Substitutions in a minibinder against a DUF5680 domain-containing protein

A tyrosine on a β-strand is the most distinctive residue of this site on the target, a DUF5680 domain-containing protein from Thermoplasmatales. Other aromatic residues and several acidic ones lie nearby. All structures and outcomes below came from computation, and none was measured in a laboratory.

Target sequence: MGEEDLIDFVVKAKKETYASGKGKTSVRIPGSKEMHYAEGHYEYVDVYFGDLAFNGIETVFDACKPVWGMVYSGAVLEDYQDVGALYSFLKKCLSLVQREAPFRGPKYCDQGVYIYGNDFSGDINHFIGYEHIDIDGETVYELHYSGGEIL

Starting minibinder, 91 residues: DEELTEEERRARRVALPMELGGRRFSLVLDGRDLILFLPSGERVTVPDPTPAQAEAAFERLVAEAAGDARARLVGRSPTLDFERILEHRAQ

The predicted pose of the binder on its target:
């Protein structure tokens, strides 16, 4: 499997599930939420727990073998109350996922009072990153992530 | 020396996460300019500041935030290292 094929699939899977809200499936782990996308012999599964503070893992399979993954831990901060609007903005930012940074949203994005920032180190094979959303400069959401190839 | 469209310039902004007095916020770099957010929601652009100018603008922001219980917290907060912060413009 080529590295570019993996990147292309990850970007598409995130747009088809996470950013759009599609791909929900029956949960196989009690208490979890699960998103799924498949194309050809590639399969993407995102399993997570929680809502305001949440943890999860995304995995890509190539012909049923796990080849890539990303773990994440996120939370709404400071008891911010307008969670619906916050997550709506987050989904918009994540819909802008690109090949250059196929893990979360773009380096920077804003809309009205909302600011989204994302920074990472490494590459598709081994990475760590941090994203956040600020309202009028104050951080109200953050998420840490890391992952890479599975050998 | 290539000129950027407004859209390209906005996409190249950097939101630097900070913590001061137990509160998390961001400073935004827009090219060489520093954008600060007042507690009122107003945005203040400090054009191409030196570290001293950035510090002075930030201290003005802190003083404007000093009208309530937050004044106690701000008055005890450590200062930010604007020399290091503004290094992100050169990268």
């Amino acid at each position: 499997m080529g590295e570019e094929d993996l990147i292309d699939f990850v970007v598409k899977a995130k747009k088809e599930t996470y950013a759009s809200g599609k791909g929900k499936t029956s949960v196989r782990i009690p208490g979890s939420k699960e998103m799924h996308y498949a194309e050809g012999h590639y399969e993407y599964v995102d399993v997570y727990f929680g809502d305001l503070a949440f943890n999860g893992i995304e995995t890509v399979f190539d012909a049923c073998k796990p080849v890539w993954g990303m773990v994440y831990s996120g939370a709404v901060l400071e008891d911010y109350q307008d969670v619906g609007a916050l997550y709506s903005f987050l989904k918009k930012c994540l819909s802008l996922v690109q090949r250059e940074a196929p893990f979360r949203g773009p380096k920077y994005c804003d809309q009205g009072v909302y600011i989204y920032g994302n920074d990472f180190s490494g590459d598709i094979n081994h990475f760590i990153g941090y994203e956040h959303i600020d309202i009028d400069g104050e951080t109200v959401y953050e998420l840490h992530y890391s992952g890479g190839e599975i050998l | 020396d290539e000129e950027l469209t407004e859209e390209e310039r906005r996409a190249r902004r950097v939101a630097l996460p900070m913590e001061l007095g137990g509160r998390r916020f961001s400073l935004v770099l827009d090219g060489r300019d520093l954008i600060l957010f007042l507690p009122s929601g107003e945005r203040v652009t400090v054009p191409d500041p030196t570290p001293a100018q950035a510090e002075a603008a930030f201290e003005r922001l802190v003083a404007e935030a000093a009208g309530d219980a937050r004044a106690r917290l701000v008055g005890r907060s450590p200062t930010l290292d604007f020399e290091r912060i503004l290094e992100h413009r050169a990268q």

Each design was made from the best one so far, called the parent, and compared with it. Substituted positions always belong to the binder.

1. The first design changed F to Y at position 37, in the third strand, and T to D at position 79, in a loop. F37 had packed against target I115, D136 and G137, while T79 had no lasting contact. The pair was predicted to be detrimental to binding, and the parent was kept. No reliable binding mode emerged. The added hydroxyl may have suited a close-packed spot poorly, although the substitutions were not tested separately.

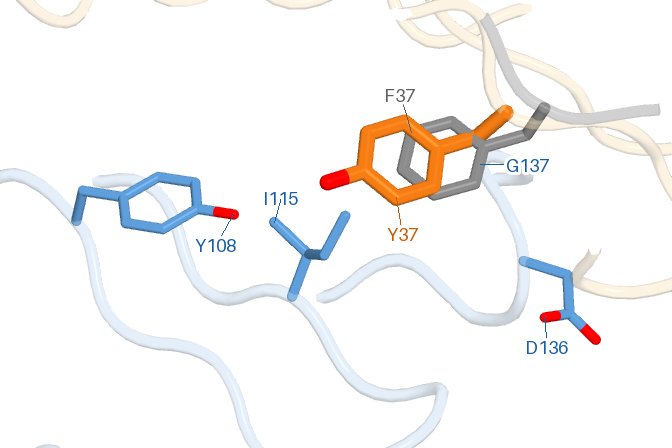
F to Y at position 37, overlaid on the parent's pose near target Y108, I115, D136 and G137, with the old side chain gray, the new one orange and target residues blue. Only one of the repeated predictions is pictured each time, with dashes for its possible hydrogen bonds; the text counts only contacts that most of the models share.

2. R to N at position 10, in the first helix, was combined with L to Y at position 61, in the second. R10 had formed a salt bridge with target D110, and L61 had no steady contact. With both in place, predicted binding was stronger, and this design became the parent. N10 packed on target Y108, the backbone of binder A11 gained a hydrogen bond to target K107, and Y61 made no steady contact. The shorter side chain may have let the helix settle closer, though a contribution from Y61 could not be excluded.

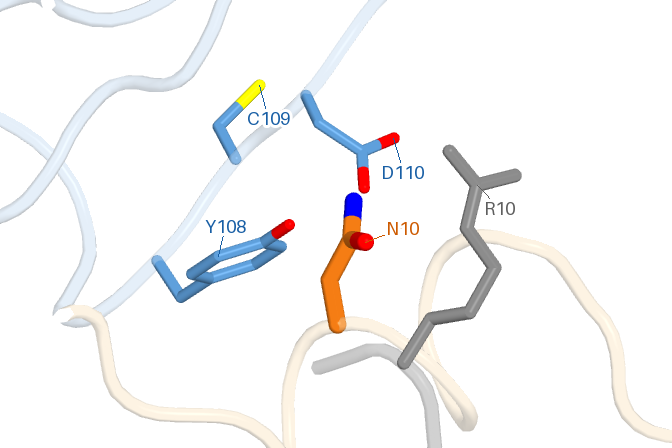
R to N at position 10, with target Y108, C109 and D110.

3. This design changed S to Y at position 26, in the second strand, and R to F at position 43, in the fourth. S26 had hydrogen-bonded to target D134 through both side chain and backbone, whereas R43 only grazed target D110 and G112. Computationally, the variant bound very unfavorably compared with the parent and was dropped. It could not be placed with confidence. A tyrosine ring was probably too bulky to reproduce serine's short-range hydrogen bonding.

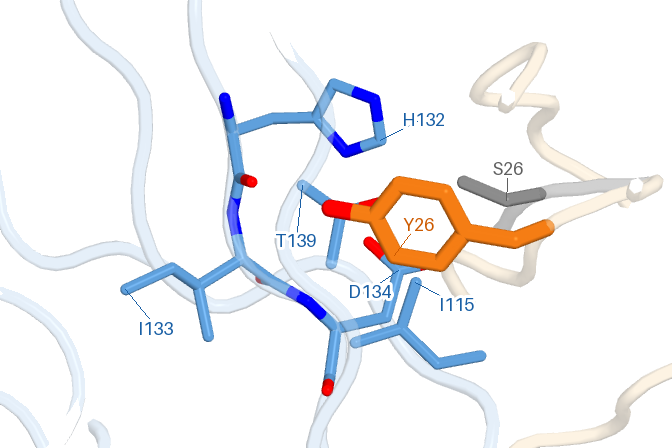
S to Y at position 26, overlaid on the parent's pose near target I115, H132, D134 and T139.

4. E to K at position 6, in the first helix, accompanied R to V at position 24, in the second strand. E6 had lain near the like-charged target D110. R24 had formed a salt bridge with target E142, a hydrogen bond with Y130 and a backbone pairing with T139. Modelled recognition of the target was much poorer, and the parent stayed. No dependable pose was found. Valine could supply neither arginine's charge nor its reach, a loss that may have outweighed any relief of repulsion at position 6.

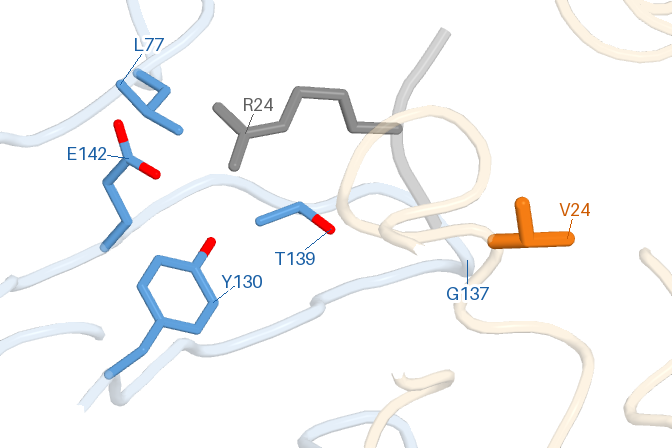
R to V at position 24, overlaid on the parent's pose near target L77, Y130, T139 and E142.

5. A to Y at position 11, in the first helix, was paired with F to I at position 25, in the second strand. The A11 backbone had hydrogen-bonded to target K107, and F25 had brushed target D134, G137 and T139. Predicted affinity declined steeply, so neither was retained. The arrangement of the complex became uncertain. A large ring may have crowded the helix where it approached the target, and isoleucine offered the nearby polar groups no partner.

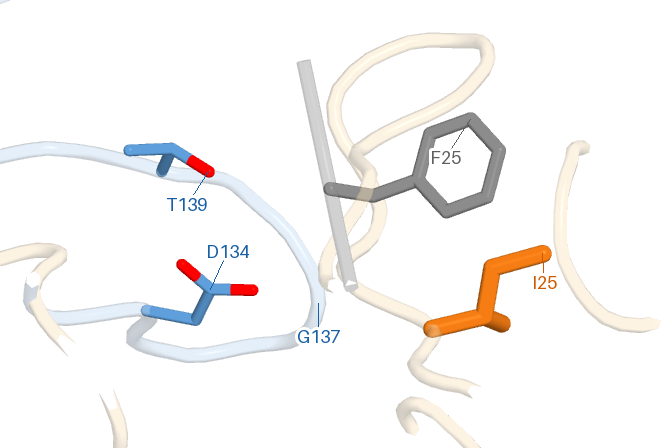
F to I at position 25, overlaid on the parent's pose near target D134, G137 and T139.

6. Two charges were reversed, E to R at position 6 and R to E at position 43. E6 had sat near target D110, and R43 had lightly touched D110 and G112. Introducing these substitutions was expected to lower binding sharply, and the parent was unchanged. No convincing complex was obtained. E43 may have been repelled by the acidic surface. Neither design with a positive residue at position 6 had helped, but each carried a second substitution.

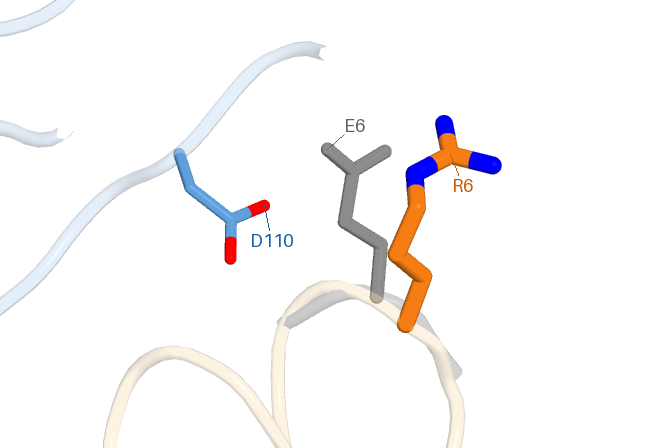
E to R at position 6, overlaid on the parent's pose near target D110.

7. R to W at position 13, in the first strand, came with V to A at position 28, in the second. Both old residues had packed on target Y108, and R13 had also formed a salt bridge with D110. The combination was predicted to be highly detrimental and was discarded. The binder's placement was unresolved. Tryptophan could not replace the charge pair and alanine offered less packing surface, so the grip around the target tyrosine probably suffered.

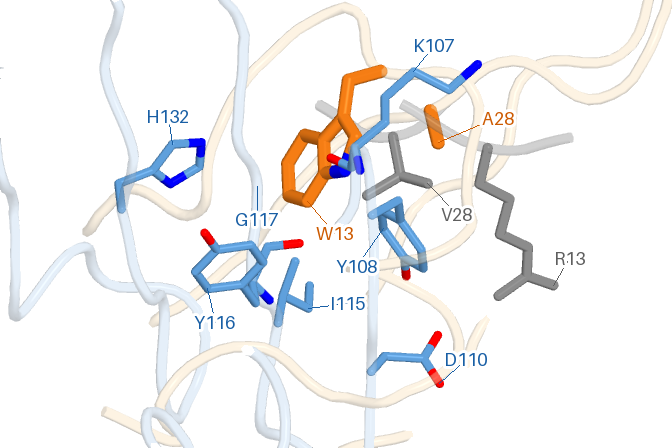
R to W at position 13 and V to A at position 28, overlaid on the parent's pose near target K107, Y108, D110 and I115.

8. The second strand received F to R at position 25 and V to F at position 28. F25 had made only glancing contact with target D134, G137 and T139, while V28 had rested on target Y108. With these in place, computed binding was stronger, and both were carried forward. R25 hydrogen-bonded to the backbone of target D136 and packed on G137, and F28 packed on target I115, D134 and G137. Binder R24 gained packing on target T139, although binder A15 lost its packing on Y108. A long hydrogen-bond donor plausibly suited the acidic loop, and the larger residue at position 28 may also have helped.

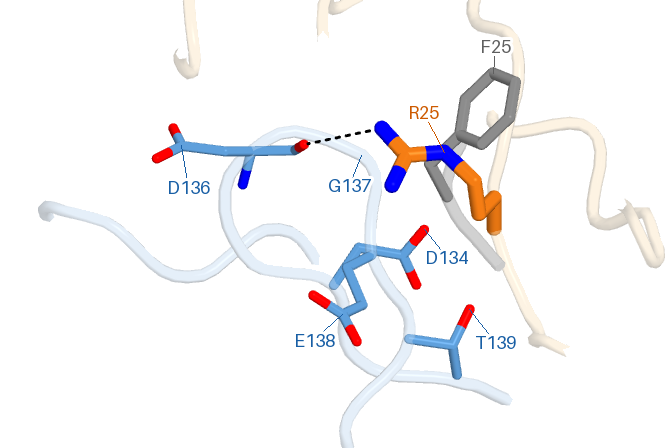
F to R at position 25, with target D134, D136, G137, E138 and T139.

9. R to N at position 23 and R to Y at position 24 replaced neighboring arginines in the second strand. R23 had formed salt bridges with target E78 and E138. R24 had bridged to target E142, packed on L77 and T139, and paired with the T139 backbone. In the model, the variant bound far less favorably than the parent and was set aside. It adopted no trustworthy pose, probably because neutral side chains left these glutamates without partners.

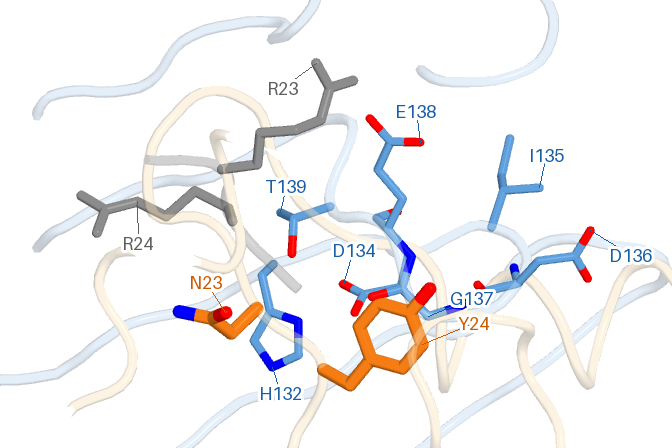
R to Y at position 24 and R to N at position 23, overlaid on the parent's pose near target D134, G137, E138 and T139.

10. N to S at position 10 was combined with R to L at position 25. N10 had packed on target Y108, and R25 had packed on target G137 and hydrogen-bonded to the D136 backbone. Predicted recognition was much poorer, and the parent was retained. The binding mode was again uncertain. Leucine's side chain cannot donate a hydrogen bond and serine may have been too short to pack well, so either could have been responsible.

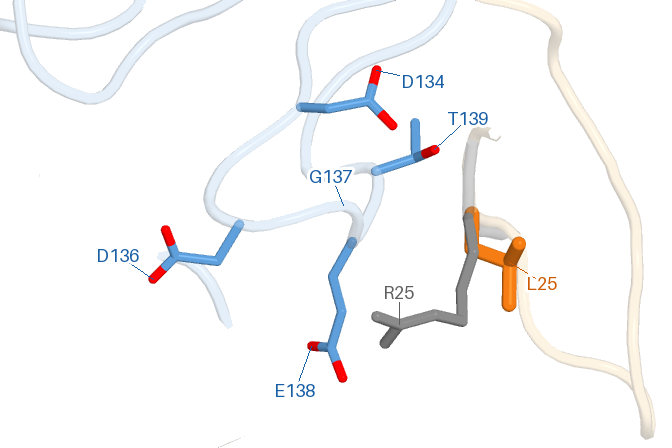
R to L at position 25, with target D134, D136, G137, E138 and T139.

11. This design changed A to V at position 15, in the first strand, and F to M at position 28. A15 had only skimmed target Y108, G117 and H132, while F28 had packed on target I115, D134 and G137. Computed affinity improved, making this the new parent. V15 packed on target Y108, I115 and H132, and M28 packed on Y108. Binder R13 gained a hydrogen bond to Y108, while binder S26 lost its backbone bond to target D134. Valine probably filled space that alanine had left open, with flexible methionine fitting alongside, but their effects were not separated.

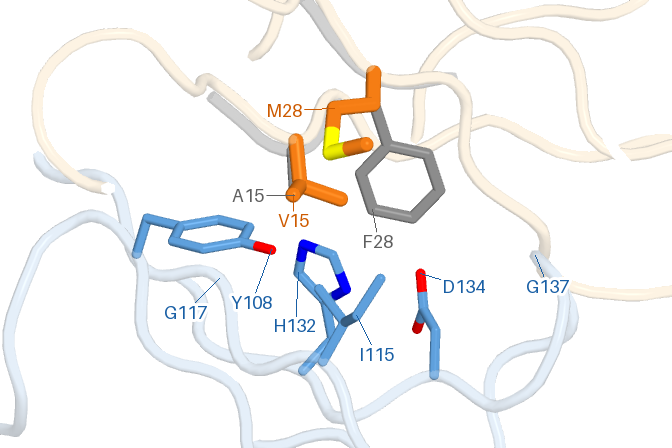
A to V at position 15 and F to M at position 28, with target Y108, I115, H132 and D134.

12. R to Q at position 23 accompanied R to Y at position 24. R23 had formed salt bridges with target E78 and E138, and R24 had bridged to target E142 while contacting L77 and T139. Introducing the pair was predicted to lower binding, and it was not kept. Q23 only grazed target E78. Y24 preserved the backbone hydrogen bonds and packing with target T139, but the salt bridges from both positions were gone. Strand pairing apparently did not make up for the missing charges.

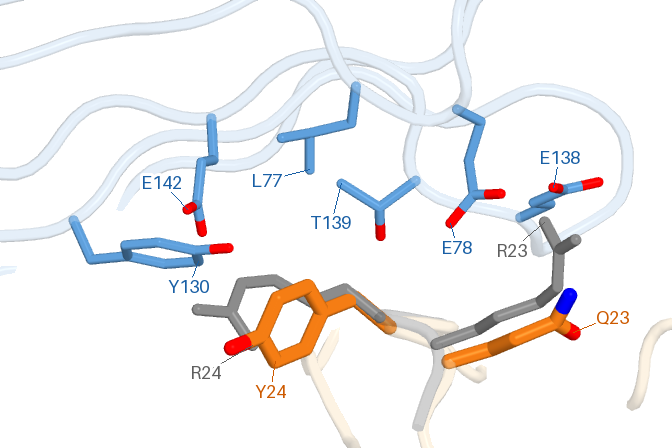
R to Y at position 24 and R to Q at position 23, with target L77, E78, E138, T139 and E142.

13. R to H at position 13 was paired with R to Q at position 25. R13 had packed on and hydrogen-bonded to target Y108 and formed a salt bridge with D110, while R25 had engaged target D136 and G137. These substitutions were predicted to be strongly detrimental, and the parent stood. H13 kept only the packing on Y108, and Q25 made slight contact with target G137, E138 and T139. Binder E6 no longer lay near target D110. Shorter, largely neutral side chains seemed unable to supply arginine's polar interactions.

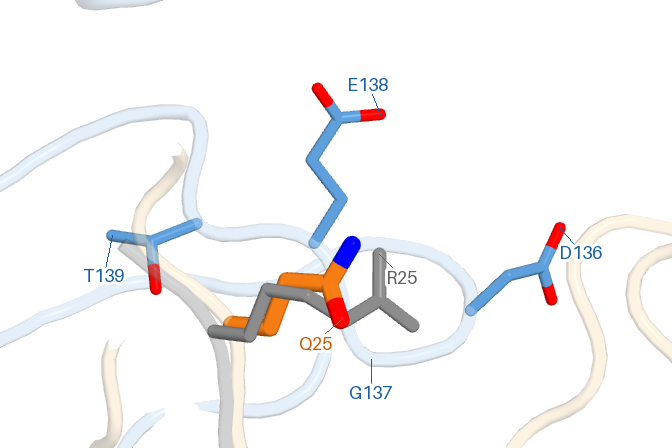
R to Q at position 25, with target D136, G137, E138 and T139.

14. V to A at position 14, in the first strand, was combined with T to D at position 79. V14 had lightly touched target K107, and T79 had no persistent contact. With both in place, modelled binding was stronger, and the design became the parent. A14 grazed target Y108, D79 made no steady contact, and binder R13 lost its hydrogen bond to Y108. The contacts did not explain the gain. Because D79 was tolerated here, Y37 became the likelier cause of the decline in design 1, although the parents differed.

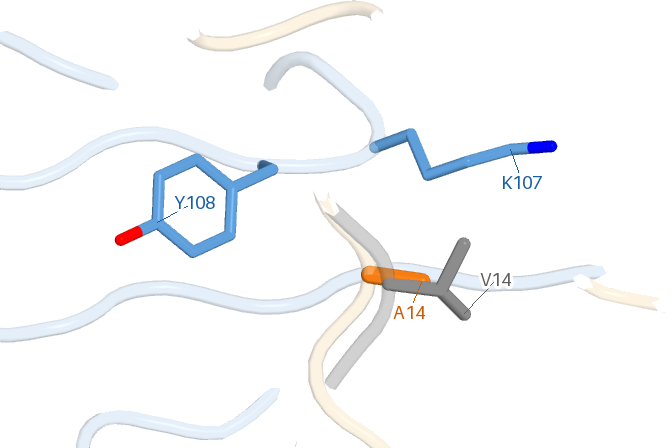
V to A at position 14, with target K107 and Y108.

15. This design changed R to V at position 23 and L to V at position 73, in a loop. R23 had packed on target E78 and formed salt bridges with E78 and E138, whereas L73 had no stable contact. Computationally, it bound less favorably than the parent and was not adopted. V23 packed on E138 without any charge pairing, and V73 made no steady contact. The lost salt bridges were the likely cause, consistent with the other neutral replacements at position 23.

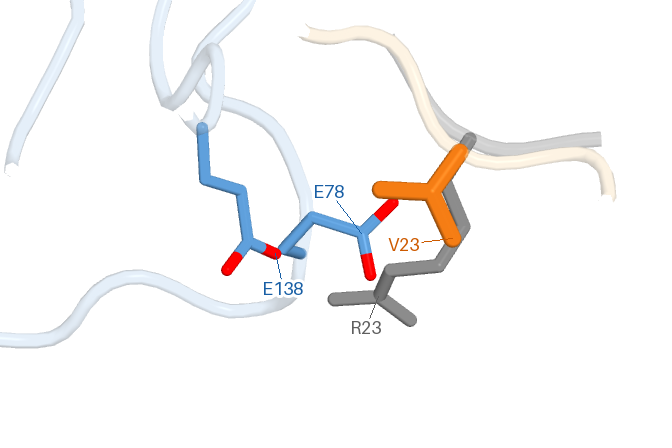
R to V at position 23, with target E78 and E138.

Design 14 was the best overall, with a confidently modelled interface and far better predicted binding than the start. It carried the substitutions N10, A14, V15, R25, M28, Y61 and D79.

Final sequence: DEELTEEERNARRAVLPMELGGRRRSLMLDGRDLILFLPSGERVTVPDPTPAQAEAAFERYVAEAAGDARARLVGRSPDLDFERILEHRAQ

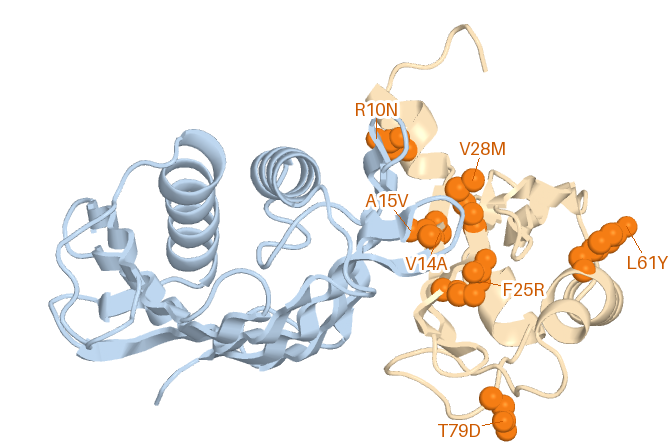
The whole final complex, with the target pale blue, the binder pale orange and side chains that differ from the start as orange spheres.

The predictions favored a binder that packed around target Y108 and met the acidic residues with arginine. Binder N10, R13, V15 and M28 surrounded Y108, with medium-sized nonpolar side chains suiting positions 15 and 28. Binder P17 packed on target Y130 and H132, binder V74 on Y130, and binder F37 on D136 and G137. Arginine was favored at position 13 for target D110, at 23 for E78 and E138, at 24 for E142, and at 25 beside G137. Binder R76 also paired with target D119, and binder E6 with target K92. The second strand was held by backbone hydrogen bonds from R24 to target T139 and from S26 to target G137, with the small serine also bonding to target D134.

The predictions disfavored neutral replacements for the arginines at positions 13, 23, 24 and 25, tyrosine at 11, 26 or 37, alanine at 28, serine at 10, positive charge at 6, and phenylalanine or glutamate at 43. Every substitution was tested with a partner, so these preferences remain inferences, best supported where several designs agreed, as at positions 23 to 25.